Changing a minibinder against a Shewanella DUF3081 protein

A phenylalanine sits on a loop of the target, the DUF3081 domain-containing protein from Shewanella colwelliana, with binder side chains gathered around its ring. Every structure and outcome here is a model prediction, so experiments might tell a different story.

The target sequence: METQIKFTKALLAYSRVTHCGEKTARGYQFNDVEVWADFDGYTCYMQSGGVTLTLLFHGKFLLEYDSRDKLKRFIRQLDKLAH

The starting binder, 77 residues long: QRYRIEGERPLSPEERMLFLRIFFQAALERQAEAEGEPKITPAIARKVLRRARKKYGLSDGELAELERVAAEKIASQ

Folding the sequences together gives this model.
Amino acid sequence: METQIKFTKALLAYSRVTHCGEKTARGYQFNDVEVWADFDGYTCYMQSGGVTLTLLFHGKFLLEYDSRDKLKRFIRQLDKLAH
Amino acid sequence: QRYRIEGERPLSPEERMLFLRIFFQAALERQAEAEGEPKITPAIARKVLRRARKKYGLSDGELAELERVAAEKIASQ
């Protein structure tokens, strides 16, 4: 349960990065969190430190990560950004 | 070694609205770029809203919220 991604928190964190961050070639970056969207494909992406979170408009998510430590750090980053 | 977790559940109305705001803001930027406009104009906002209403099947409440988002973006640029 502690590693479970909450969509609301992730989407709020996404919005914080677009608000506070700097534009990149594909989206926005704030600190070491990059976010971008493919709205034709109904998809949002968030990436940091070897972790990629994919959020689809119909409610599916995909989380890819190199290690549990990196995932825990990513979740903490999302928590801070969404707060 | 790369690990993968996935899941699926219905979006709450709040989550749906957050997605819609993200996609709408990206669409506004893309439309301004396509038209060669340095800023989001009311005309651009109307075009993108019309398309979003059809694309996502927006309720009246959702449409009103995106209208407010567009107005705020225009005022802040």

That phenylalanine is the target's F57. The binder's first helix lies across it and reaches toward target F39, the second helix touches target Y42, and a strand near the binder's N-terminus pairs with the target strand running from G59 to Y65. Each mutant is made from the best design so far, called the baseline, and compared with it.

True or false: R2V with I5D is predicted to favor binding. False; the pair would disfavor it. Binder R2, on the terminal loop, loses its salt bridge to target D66. On the binder's strand, I5 lies against target F61, L63 and Y65, whereas aspartate keeps only F61, and neighboring Y3 also lets go. A charge probably suits this hydrophobic surface poorly, though either change could be responsible.

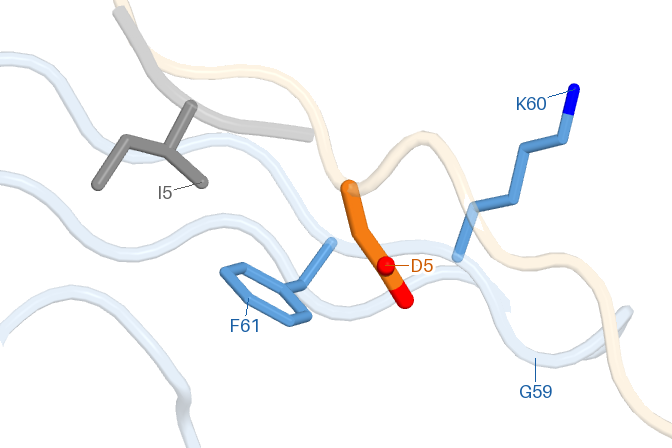
I5D beside target G59, K60 and F61, with the old binder laid onto the new pose, the old side chain gray, the new one orange and target residues blue. These views use one predicted model apiece and draw its polar contacts as dashes; the text follows the consensus of the predictions, so the two can differ.

Does the mutant with E15H and F19V outperform the baseline in predicted binding? No, they perform alike. Both changes sit in the first helix. Histidine retains a hydrogen bond to target T8, while valine keeps target L11 and F57 but no longer reaches F7, C44, L55 or L56. The contacts do not explain why so much lost packing goes unpunished.

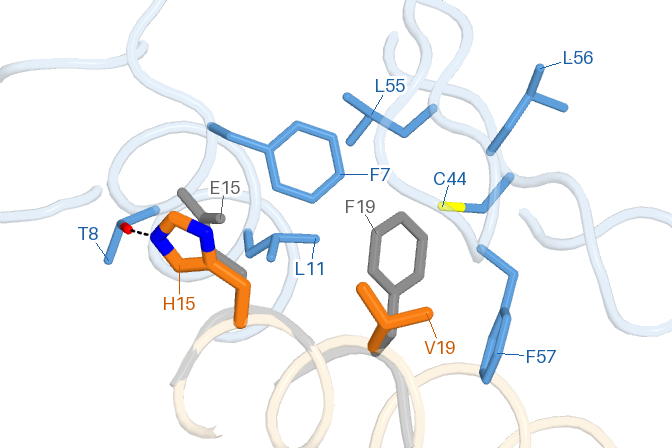
F19V and E15H near target F7, T8, L11 and F57.

Is I22M expected to weaken binding? Yes, greatly. From the first helix, isoleucine rests against target Y14 and C44. Methionine keeps Y14 but trades C44 for target L11 and S15, and salt bridges to target K60 and D40 disappear elsewhere. A compact, branched side chain may fit here better than a long, flexible one.

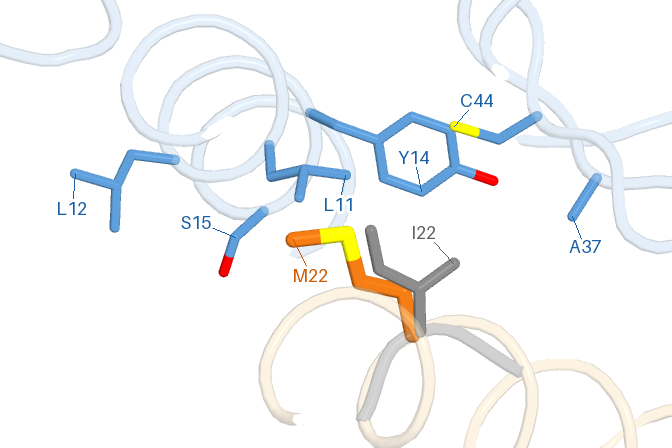
I22M among target L11, Y14, S15 and C44.

With E14Y and I22M together, does the modelled binder hold onto the target as well as before? No, it holds on less well. Tyrosine, also in the first helix, settles against target T8, which the glutamate only grazes, and methionine again misses target C44. The setback is smaller than with I22M alone, so the tyrosine may offer partial compensation.

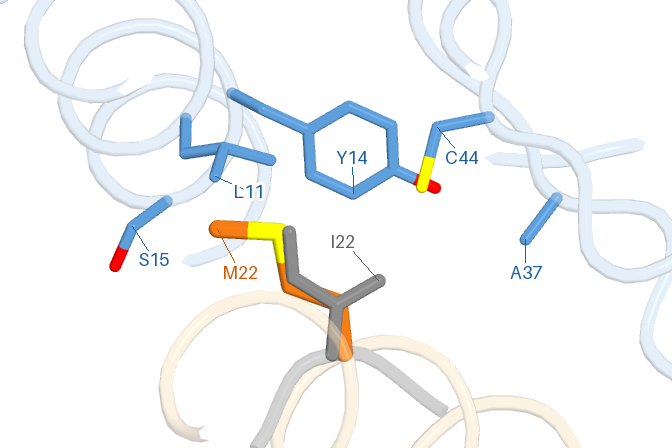
I22M with target L11, Y14, S15, A37 and C44.

True or false: E29P would favor binding in the model. False; binding would be about the same. Binder E29, in the first helix, hydrogen-bonds to target Y28, while proline makes no lasting contact. Some packing on target F39 goes too, but the second helix gains hydrogen bonds to the backbone of target D40 and G41, perhaps balancing the losses.

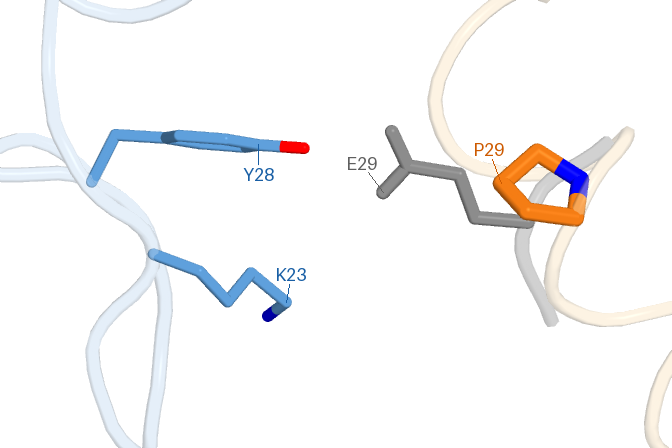
E29P near target K23 and Y28.

Is the R30Q mutant predicted to outperform the baseline? No, the two come out about even. Glutamine in this first-helix position still leans on target F39 but gives up the arginine's salt bridge to target D40. That charge pair seems dispensable, as such pairs often are when water competes for them.

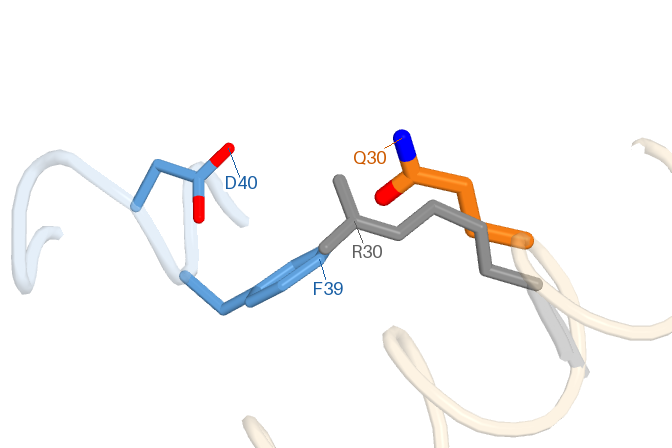
R30Q beside target F39 and D40.

Do R16F and A26V together weaken computed binding? Yes, by a wide margin. These first-helix positions keep their partners, target F57 for 16 and target F39 for 26. However, binder L11 and L20 both come away from F57, and binder E6 loses its salt bridge to target K60. The bulkier shapes may unseat the helix, but their effects cannot be separated.

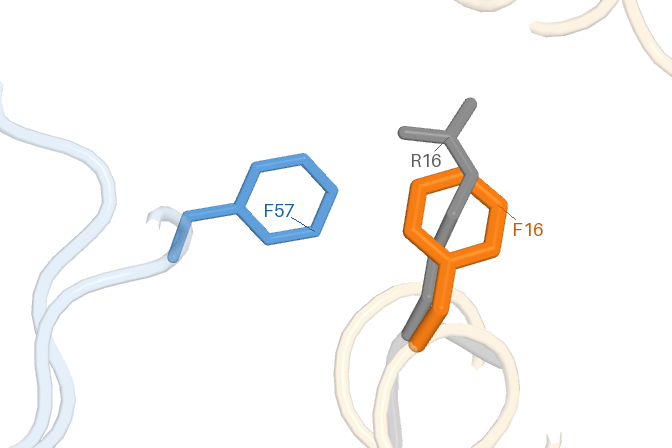
R16F next to target F57.

Is the R16L mutant expected to grip the target as well as the baseline does? No, it holds on less well. Leucine touches target F57 just as arginine does, yet the bridge from binder E6 to target K60 again drops out. Both hydrophobic replacements appear in poorer mutants, suggesting that arginine's charge or flexible reach matters in a way the local contacts do not reveal.

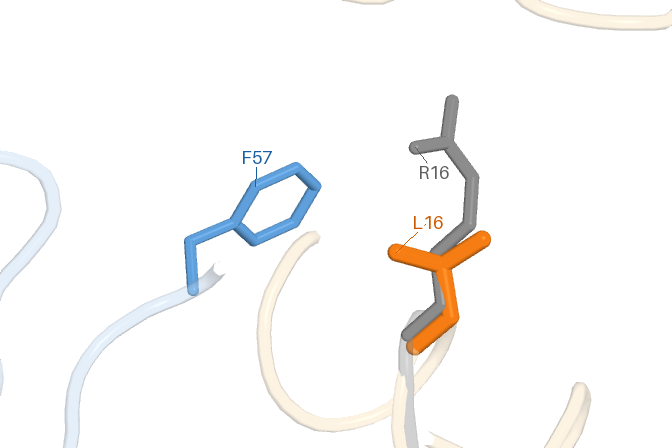
R16L against target F57.

True or false: R9Q is predicted to favor binding. True, and this mutant becomes the baseline. Position 9 lies in the loop after the binder's strand, where either residue makes a backbone hydrogen bond to target G59. Glutamine adds packing against target F7. A shorter, uncharged side chain plausibly tucks in more easily beside that ring.

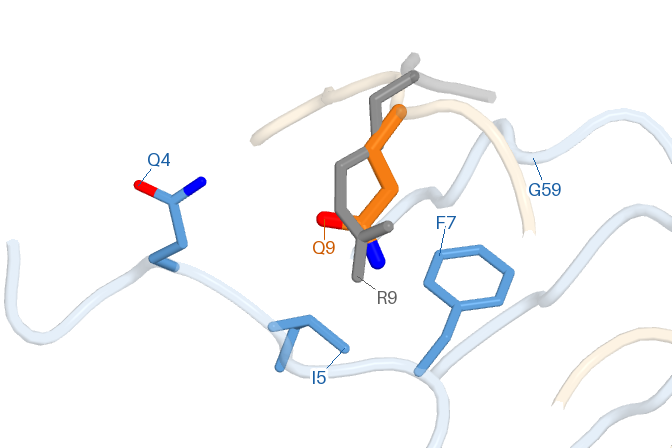
R9Q with target Q4, I5, F7 and G59.

Does the Y56A mutant beat this new baseline in modelled binding? No, it underperforms. From the second helix, binder Y56 presses against both target Y42 and F57, and alanine keeps up neither contact. Binder K55 gains a hydrogen bond to target Y42, but that apparently cannot replace a large ring nestled among other aromatics.

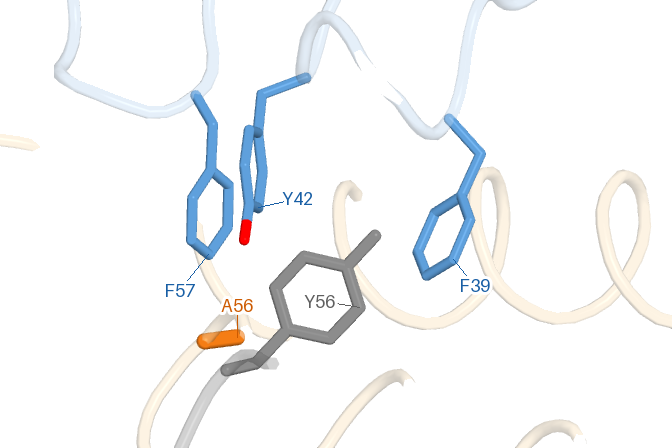
Y56A near target F39, Y42 and F57.

Are R2H and L20Y together predicted to weaken binding? Yes, severely. In the current baseline, binder R2 hydrogen-bonds to the backbone of target G50, touches E64 and Y65, and forms a salt bridge with D66; histidine merely brushes Y65. In the first helix, tyrosine keeps leucine's contact with target F57, though its bulk could crowd the site. Either change, or both, may be at fault.

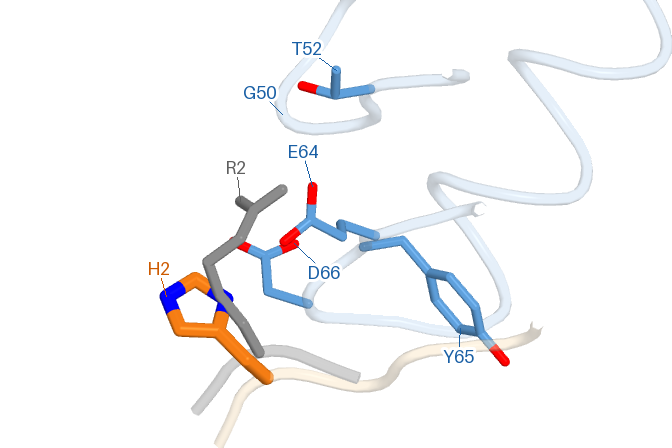
R2H near target G50, E64, Y65 and D66.

With K55R, does the modelled binder still hold on as well? Yes, about as well. Like lysine, arginine lies against target Y42 from the second helix, and it adds a salt bridge to target D40 and a hydrogen bond to the backbone of F39. The extra polar contacts bring no clear benefit, possibly because they replace bonds to water, so lysine stays.

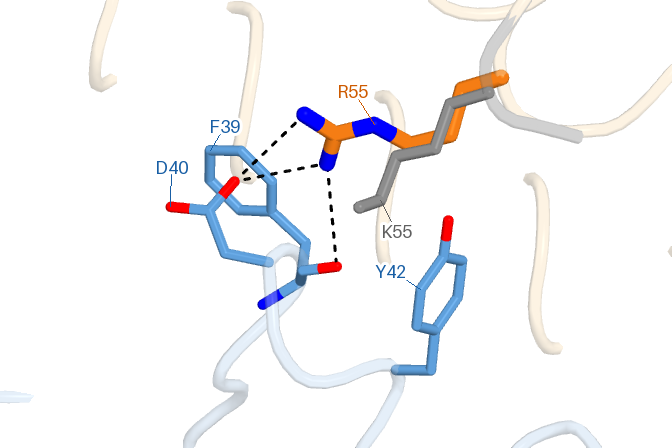
K55R with target F39, D40 and Y42.

True or false: R2Y would favor predicted binding. False; binding looks unaffected. Tyrosine gives up the arginine's links to target G50, Y65 and D66, but packs against target E64 and hydrogen-bonds to it. The D66 salt bridge therefore seems optional, and its loss alone is unlikely to explain the earlier paired mutants containing R2V or R2H.

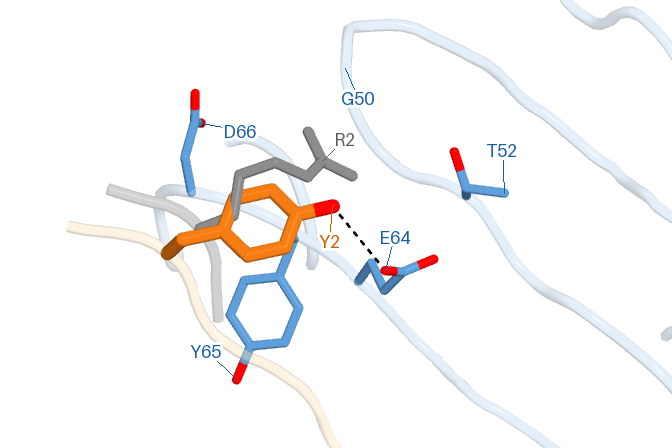
R2Y near target G50, E64, Y65 and D66.

Does the mutant with A27E and K73R outperform the baseline in computed binding? Yes, it does, and both changes are carried forward. Glutamate in the first helix touches target F39, as alanine does, perhaps offering the ring more surface. Arginine in the third helix just skims target Y28, where lysine has no stable contact. These small differences do not explain the gain, and neither change can claim it alone.

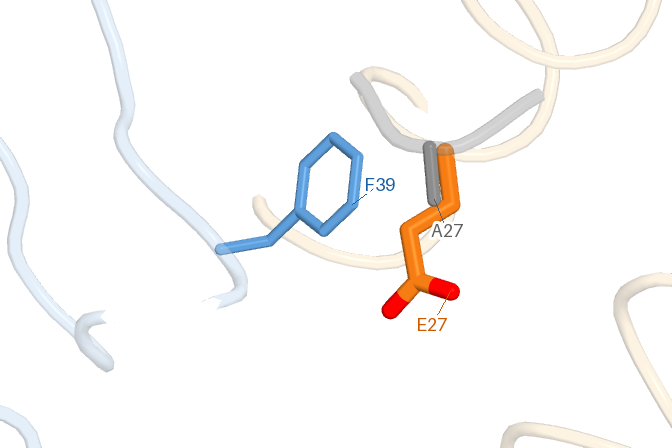
A27E beside target F39.

Is F23L expected to weaken binding? No, it strengthens it, and the mutant becomes the baseline. Binder F23 reaches from the first helix to target A37, F39, Y42, T43, C44 and F57, while leucine touches only F39. Yet binder R51 and A52 now meet F39, and R51 forms a salt bridge with target D40. The smaller side chain may let the second helix close in around F39.

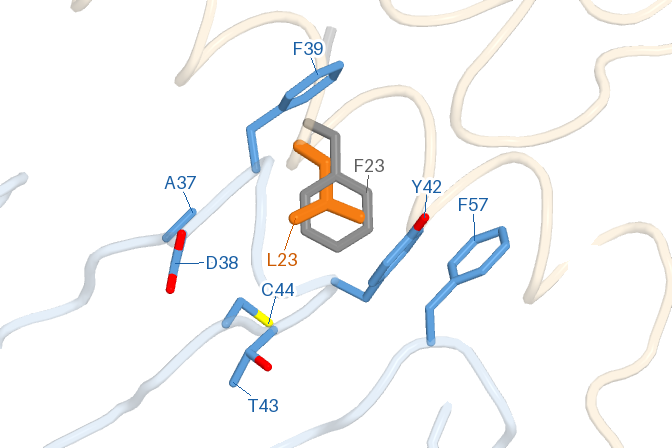
F23L among target F39, Y42, T43, C44 and F57.

Is the I5V mutant predicted to hold on as well as before? Yes, about as well, so the baseline stands. Valine preserves the backbone hydrogen bond to target L63 and the packing on Y65, while losing touch with target T3 and F61. Both residues are branched, hydrophobic and at home in a strand, which may be enough here.

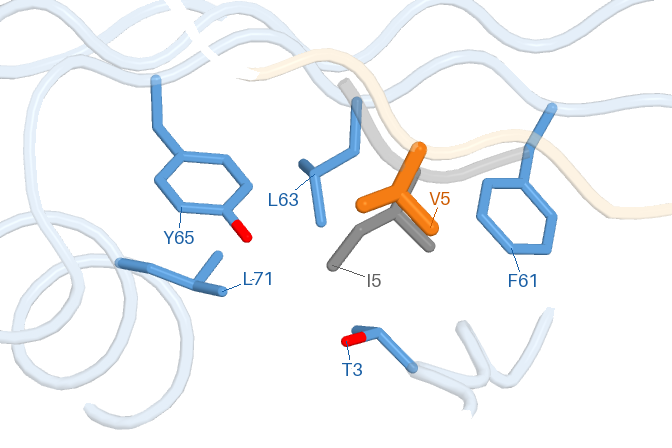
I5V with target T3, F61, L63 and Y65.

The best design overall carries R9Q, F23L, A27E and K73R. It is predicted to bind far better than the starting binder, and the model is confident in its interface.

The final sequence: QRYRIEGEQPLSPEERMLFLRILFQAELERQAEAEGEPKITPAIARKVLRRARKKYGLSDGELAELERVAAERIASQ

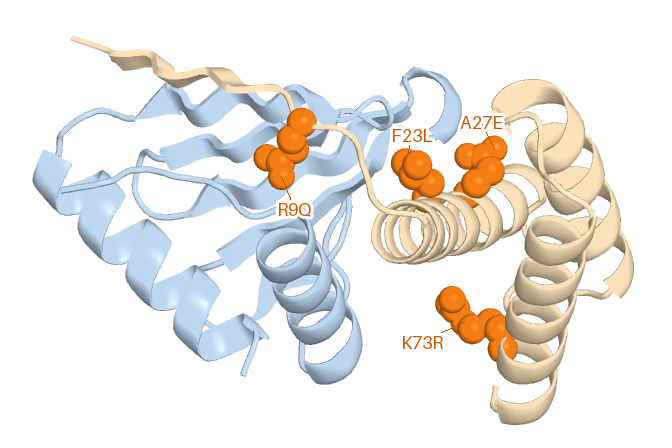
The whole final complex, with the target pale blue, the binder pale orange and the side chains that differ from the start shown as orange spheres.

What does this target want from a binder? The predictions favor a strand paired with the target's G59 to Y65 stretch, with a branched hydrophobic residue at binder position 5 and glutamine in the loop at 9. Around target F57, they favor keeping binder R16, L20 and the aromatic Y56. Binder F19 also packs widely there, although valine is tolerated alongside E15H. Position 22 does better with isoleucine than methionine, and 23 with leucine than phenylalanine, which appears to leave room for the second helix to surround target F39. E27 and R73 are favored as a pair.

The predictions argue against methionine at 22, a hydrophobic replacement at 16 and alanine at 56. Aspartate at 5, tyrosine at 20 and valine at 26 are suspect, though each is seen only with another change. Polar contacts from binder positions 2, 29, 30 and 55 look negotiable, and the fit against the target's aromatic rings seems to count for more than an extra salt bridge.